Mutating a minibinder against a TrmB family regulator

The target is a sugar-specific transcriptional regulator of the TrmB family.

Target sequence: MNKKFLDHIACLNLKTSEYKIIILLLTQDYKQSDIVKILNLKKQNVNRSFKSLEKLGLIELKRTEGNNKYFGLVSPNKIITNIPGQIKF

Starting binder sequence: SEAERRRQQRRLMRLLRRLAFLTARRVVRELREAGGSFALSADELGREYADRFERAFLAADPPDELAGLRFFLKFLGNMVADLERRARQ

Modelled complex:
């Protein structure tokens, strides 16, 4: 995580939910189902948000375990080490 | 209502202040592992940047949640750059 990456994201016109997804991904990689549960959003809306963020080059698939697809920020690091799912907006 | 908006903004500030603390502390520890040095502990620096965030957030008074999230990302970018510089002094 560096200044250029964070500044770039801050200057985009993302939706509130997309910024919350980015901020959660600072802490760890997540599946879409995790994000649905944490943010209490509709599954279709989360899927659309993930596709948007991928198209912008901000997130990428990091790991697949069967049907479990974990996404994370495109480089470089996860800096916040809080317990997953305990962040509430 | 205005009272509810102020309550939401304070709640957001407290959450983001906590995330600023944790991020600063992690960045300090990583910079030390990379050979940097700091006169203060990671906890002390974490508190310093959390306090800076709170003051900056209240002064900026973002008009809504989206603006607050964008402000946070800009703050983090500046914080990371500042910590990188301090590690080399």
């Amino acid at each position: 995580m560096n200044k250029k990456f964070l500044d770039h994201i801050a200057c985009l016109n993302l939706k509130t939910s997309e910024y919350k997804i980015i901020i959660l991904l600072l802490t760890q990689d997540y599946k879409q189902s995790d994000i649905v549960k944490i943010l209490n959003l509709k599954k279709q809306n989360v899927n659309r948000s993930f596709k948007s963020l991928e198209k912008l080059g901000l997130i990428e698939l990091k790991r697949t375990e069967g049907n479990n697809k974990y996404f994370g920020l495109v480089s470089p690091n996860k800096i916040i080490t809080n317990i997953p799912g305990q962040i509430k907006f | 209502s205005e009272a509810e908006r102020r309550r939401q903004q304070r709640r957001l500030m407290r959450l983001l202040r906590r995330l600023a603390f944790l991020t600063a502390r992690r960045v300090v520890r990583e910079l030390r592992e990379a050979g940097g040095s700091f006169a203060l502990s990671a906890d002390e620096l974490g508190r310093e940047y959390a306090d800076r965030f709170e003051r900056a957030f209240l002064a900026a008074d973002p008009p809504d949640e989206l603006a607050g999230l964008r402000f946070f990302l800009k703050f983090l970018g500046n914080m990371v750059a500042d910590l990188e510089r301090r590690a080399r002094q």

All structures and binding outcomes described here come from computational prediction, not from measurement.

What happens when the starting binder takes both Arg26 to His and Leu73 to Ala? The mutant comes out far behind in the prediction. Leu73 rests against the target's Ile9, Ala10 and Tyr19, while Arg26 only grazes target Ile79 and Thr81. The mutant cannot be placed reliably on the target. Losing leucine's hydrophobic contacts is the likelier cause, but the two mutations are not separated.

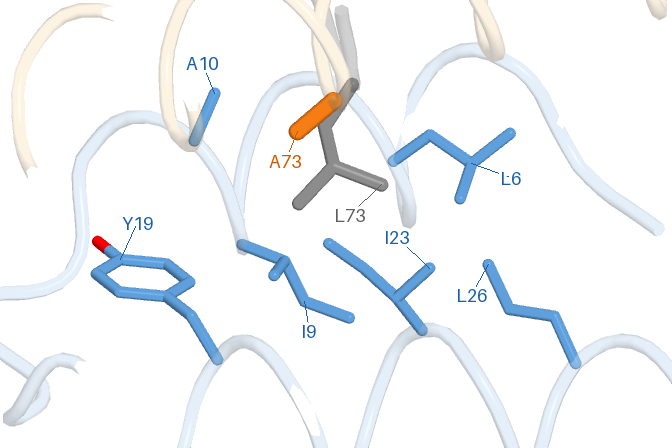
Binder Leu73 to Ala, with the old side chain gray, the new one orange, and target residues including Ile9, Ala10 and Tyr19 blue. These views use one predicted model apiece and draw its polar contacts as dashes; some don't hold up in repeat predictions, and the text doesn't count them.

What does Gly77 to Thr do in the binder's third helix? Predicted binding stays about level, so the starting design remains the current lead. Glycine skims target Lys3, Leu6 and Asp7, whereas threonine leans on Lys3. Contacts appear elsewhere, but binder Asn78 loses its hydrogen bond to Lys3, and these changes may cancel.

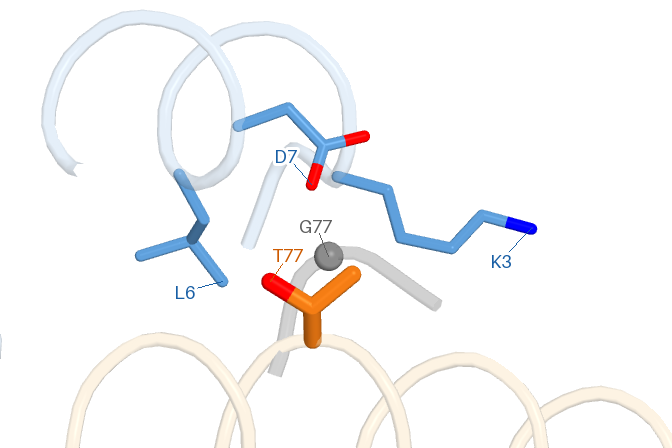
Binder Gly77 to Thr beside target Lys3, Leu6 and Asp7.

How does the binder fare with Leu73 to Trp? It is a far poorer predicted binder. Tryptophan keeps target Ile9 and Ala10, reaches Leu6, Ile22, Ile23 and Leu26, and hydrogen bonds to the Leu6 backbone. However, it gives up target Tyr19, and binder Asn78 again loses its bond to Lys3. The large ring may fit this hydrophobic patch awkwardly despite touching more of it.

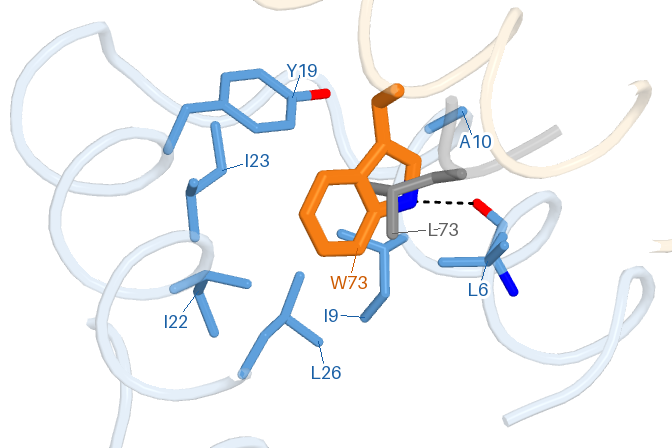
Binder Leu73 to Trp among target residues including Leu6, Tyr19 and Ile23.

And if binder Leu73 goes to Lys? The prediction puts this mutant far behind the current lead. No dependable arrangement of the complex emerges. Leucine's partners, target Ile9, Ala10 and Tyr19, offer no countercharge, so burying lysine's charged tip there is probably costly.

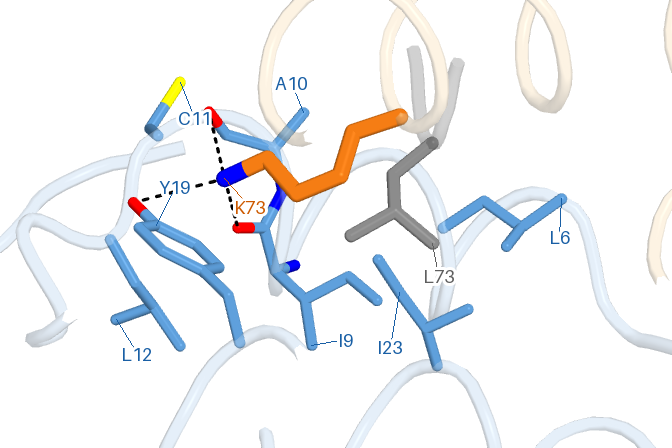
Binder Leu73 to Lys near target Ile9, Ala10 and Tyr19.

What comes of changing binder Asn78 to Asp? This mutant comes out ahead in the prediction and becomes the current lead. Asparagine's hydrogen bond to target Lys3 turns into a salt bridge. In this setting the attraction seems to outweigh having the target's negatively charged Asp7 nearby.

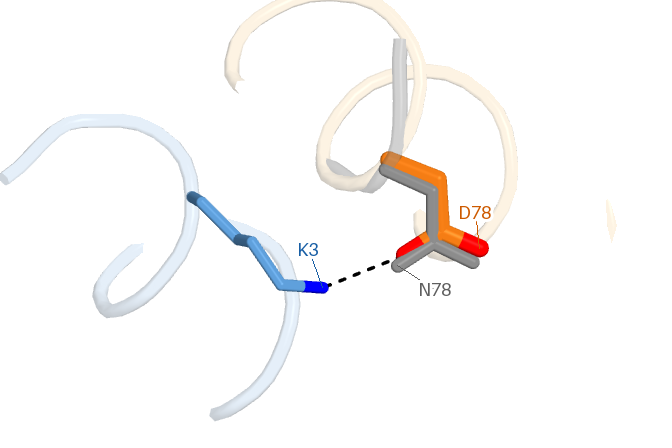
Binder Asn78 to Asp with target Lys3.

With Asp78 carried forward, what does binder Lys74 to Tyr do? Predicted binding is about the same, and the mutation is not kept. Lysine touches target Ala10 in the current lead, and tyrosine lies against both Ala10 and Asp7. The added aromatic surface apparently offers no net advantage here.

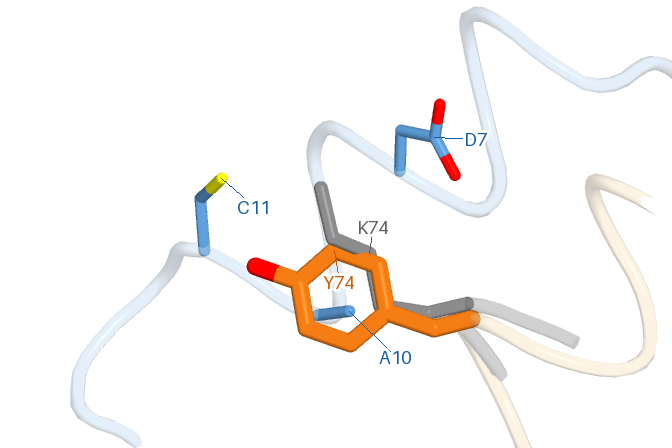
Binder Lys74 to Tyr beside target Asp7, Ala10 and Cys11.

Where does Leu73 to Asn leave the binder? It falls far behind in the prediction. Asparagine retains target Tyr19 and hydrogen bonds to the Leu6 backbone, but loses Ala10. The binder also shifts, and its Leu15 leaves target Ile87 and Phe89. A polar bond appears to be a poor substitute for leucine's nonpolar fit.

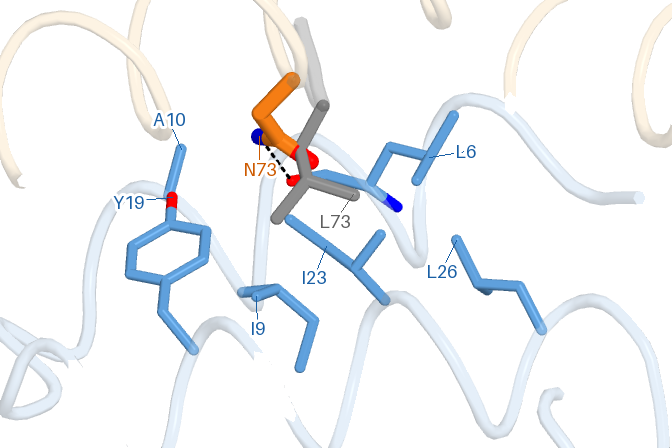
Binder Leu73 to Asn near target Leu6, Ala10 and Tyr19.

What is the effect of binder Arg70 to Glu? The result is a poorer predicted binder. Both side chains lie against target Tyr19, but only arginine hydrogen bonds to the backbone of target Ala10. Glutamate cannot donate such a bond, which may help explain why the binder moves and its first helix loses target Ile83, Ile87 and Phe89.

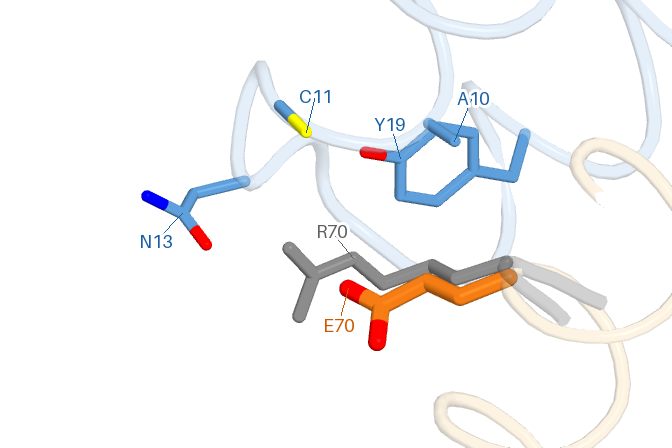
Binder Arg70 to Glu with target Ala10, Cys11, Asn13 and Tyr19.

What if the binder combines Leu66 to Glu with Arg70 to Lys? The pair comes out behind in the prediction. Leu66 rests on target Tyr19, whereas glutamate only brushes target Leu14 and Thr16. Lys70 keeps Tyr19 but exchanges arginine's bond to the Ala10 backbone for one to target Asn13. Either change could account for the decline.

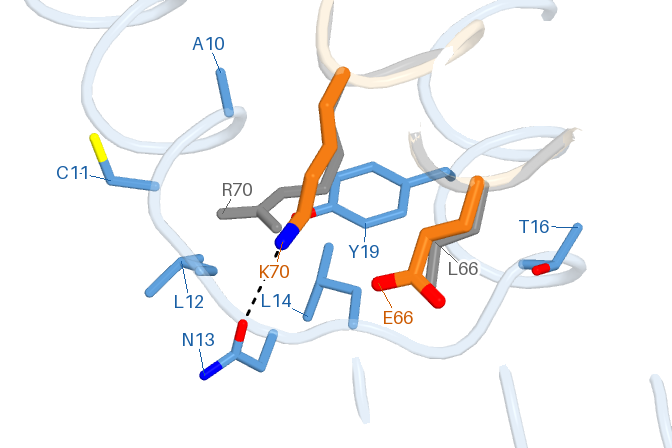
Binder Leu66 to Glu and Arg70 to Lys near target Ala10, Asn13, Thr16 and Tyr19.

How does binder Leu69 to Glu compare with the current lead? It makes a much poorer predicted binder. Glutamate keeps leucine's contacts with target Tyr19, Lys20 and Ile23 and adds a hydrogen bond to Thr16, yet the binder slides away from target Ile87 and Phe89. A charge probably sits badly against the nonpolar surfaces of Tyr19 and Ile23.

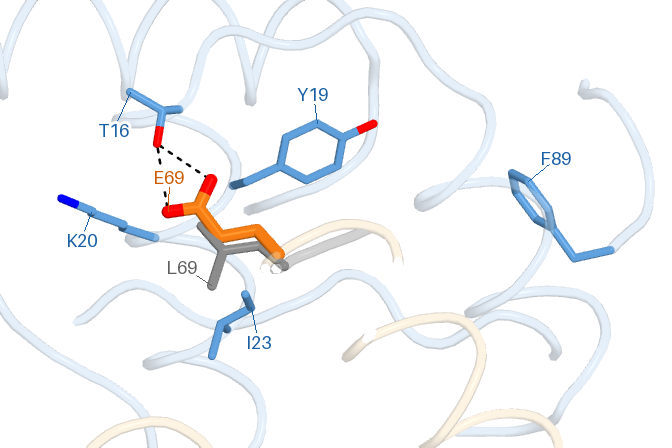
Binder Leu69 to Glu beside target Thr16, Tyr19, Lys20 and Ile23.

What follows from Leu15 to Trp together with Glu30 to Leu in the binder's first helix? This mutant is a better predicted binder, and both mutations pass into the current lead. Where Leu15 touches target Ile87 and Phe89, tryptophan settles against Lys20, Leu24 and Leu39. The binder shifts, bringing its Leu16 onto target Ile23 and its Leu19 onto Ile23 and Leu24. Glu30 only grazes target Lys78 and Ile79, and Leu30 has no lasting partner. The contacts point toward tryptophan, though neither mutation is tested alone.

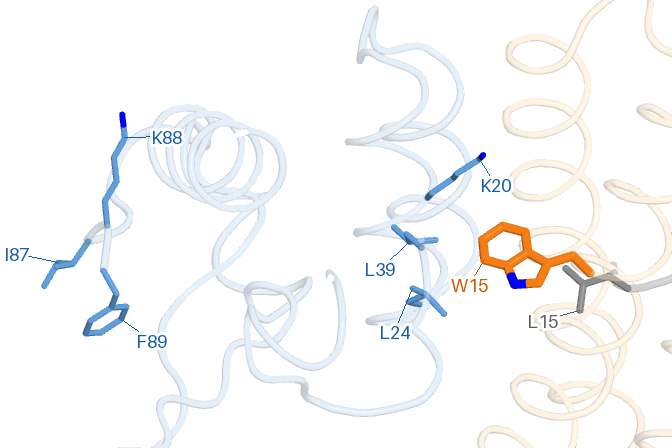
Binder Leu15 to Trp with target residues including Lys20, Leu24, Leu39 and Phe89.

What happens if binder Asp78 now returns to Asn? The prediction is essentially a tie, and Asp78 stays. The salt bridge to target Lys3 reverts to a hydrogen bond, and binder Arg70 loses its bond to target Asn13. Aspartate's earlier advantage thus seems to depend on the rest of the interface.

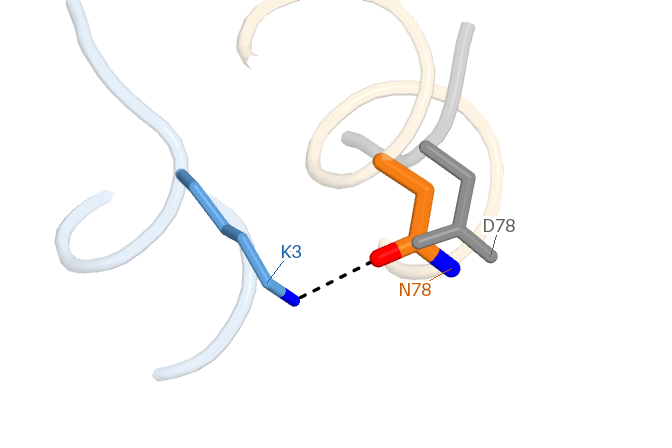
Binder Asp78 to Asn with target Lys3.

How does the binder respond to Leu66 to Gln? It holds about even in the prediction, and leucine is retained. Glutamine preserves the contact with target Tyr19, touches Thr16, and hydrogen bonds to Asn13 and the Leu14 backbone. Meanwhile binder Arg70 loses its bonds to target Asn13 and the Leu12 backbone, so one set of polar contacts may simply replace another.

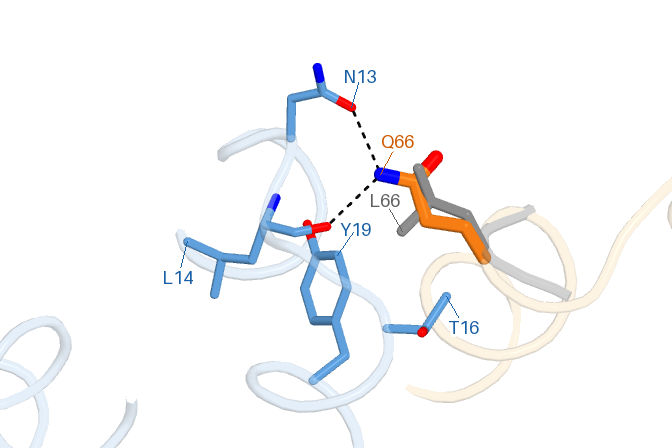
Binder Leu66 to Gln beside target Asn13, Leu14, Thr16 and Tyr19.

What do Trp15 to Ser and Leu16 to Asp do to the binder? Together they put it far behind in the prediction. Trp15 covers target Lys20, Leu24 and Leu39, and Leu16 meets Ile23, but neither replacement keeps a steady contact. Short polar side chains presumably leave this largely hydrophobic surface uncovered, though each mutation's share is unknown.

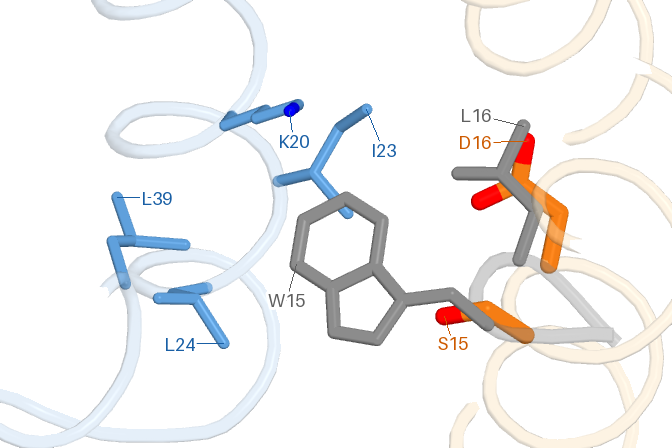
Binder Trp15 to Ser and Leu16 to Asp with target Lys20, Ile23, Leu24 and Leu39.

What about binder Leu19 to Met along with Lys74 to Arg? Predicted binding hardly changes, and neither is kept. Methionine touches target Ile23 and Leu24 just as leucine does. Arginine only skims target Asp7 and Ala10, where lysine rests on Ala10. Each mutation preserves the side chain's general chemistry, which may explain the tie.

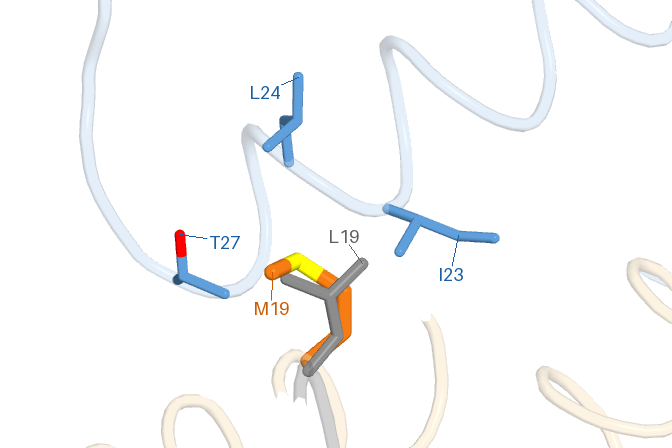
Binder Leu19 to Met near target Ile23, Leu24 and Thr27.

How does a binder with Arg26 to Ser and Leu69 to Met perform? It is a far poorer predicted binder. Arg26 hydrogen bonds to the backbone of target Leu26 and lies against Thr27, while serine merely brushes target Ile79 and Ile80. Met69 keeps leucine's partners, target Thr16, Tyr19, Lys20 and Ile23. The lost arginine contacts are the more visible explanation, but a poorer methionine fit cannot be excluded.

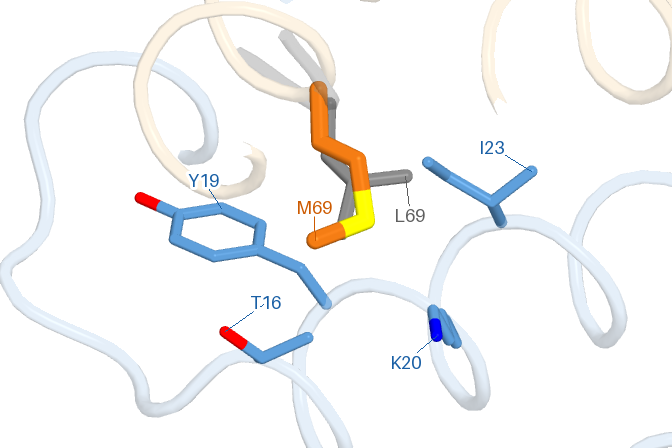
Binder Leu69 to Met beside target Thr16, Tyr19, Lys20 and Ile23, with the old binder overlaid on the new pose.

What results from pairing binder Leu19 to Tyr with Leu69 to Lys? The mutant lands far behind in the prediction. It has no trustworthy placement, so its contacts cannot be read. In the current lead, both leucines touch target Ile23 and its neighbours. A bulkier ring, a buried charge or both could disrupt that packing.

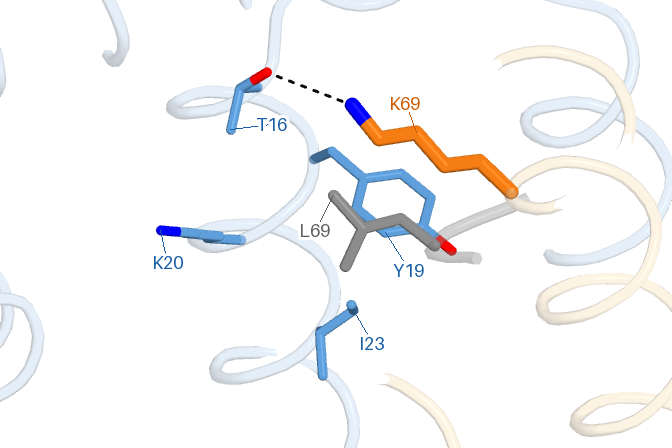
Binder Leu69 to Lys with target Thr16, Tyr19, Lys20 and Ile23.

Where do Val27 to Phe and Gly77 to Glu take the binder? It comes out far behind the current lead in the prediction. Phenylalanine touches target Met1, as valine does. Unlike glycine, glutamate presses against target Lys3 and Asp7, bonding to the Asp7 backbone but approaching its negative side chain. Binder Asp78 also loses its salt bridge to Lys3. Charge repulsion is a plausible cause, although phenylalanine's bulk may contribute.

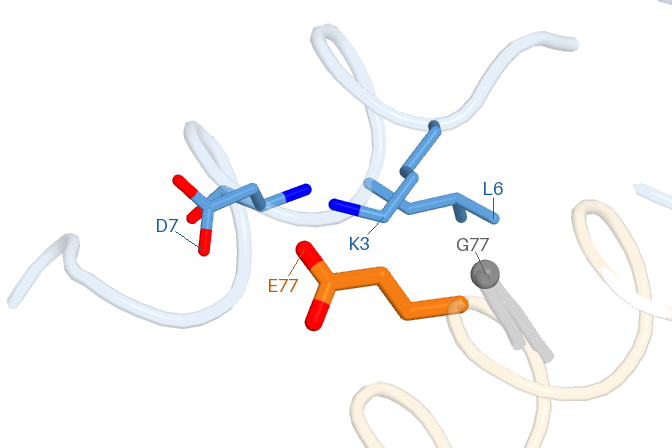
Binder Gly77 to Glu beside target Lys3, Leu6 and Asp7.

The best design of the series carries Leu15 to Trp, Glu30 to Leu and Asn78 to Asp. It is a far better predicted binder than the start, and its interface is modelled with confidence.

Final binder sequence: SEAERRRQQRRLMRWLRRLAFLTARRVVRLLREAGGSFALSADELGREYADRFERAFLAADPPDELAGLRFFLKFLGDMVADLERRARQ

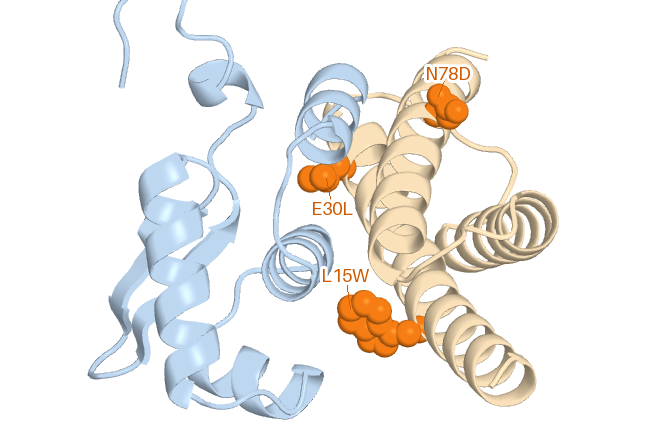
The final complex, with the target pale blue, the binder pale orange and side chains that differ from the start as orange spheres.

Against this target, the predictions favor hydrophobic side chains fitted around its Tyr19, Ile23 and Leu24. On the binder's third helix, that means leucine at 69 and 73, with Phe72 alongside. On the first helix, they favor Trp15 and Leu16, supported by leucine or methionine at 19, although these positions are only varied in paired mutations.

Around that core, the favored binder keeps Arg26 and Arg70, which can donate hydrogen bonds to the target's backbone. Binder position 78 faces target Lys3, where aspartate matches or beats asparagine in the prediction. There is room for variation at binder positions 66 (leucine or glutamine), 74 (lysine, tyrosine or arginine) and 77 (glycine or threonine).

The predictions disfavor charged, polar or oversized replacements for binder Leu73, and glutamate at 69 or 70. Paired mutations also caution against short polar residues at binder positions 15 and 16, and against glutamate at 77, next to target Asp7. Additional contacts alone are not enough: the predictions favor side chains whose shape and polarity suit the surface they cover.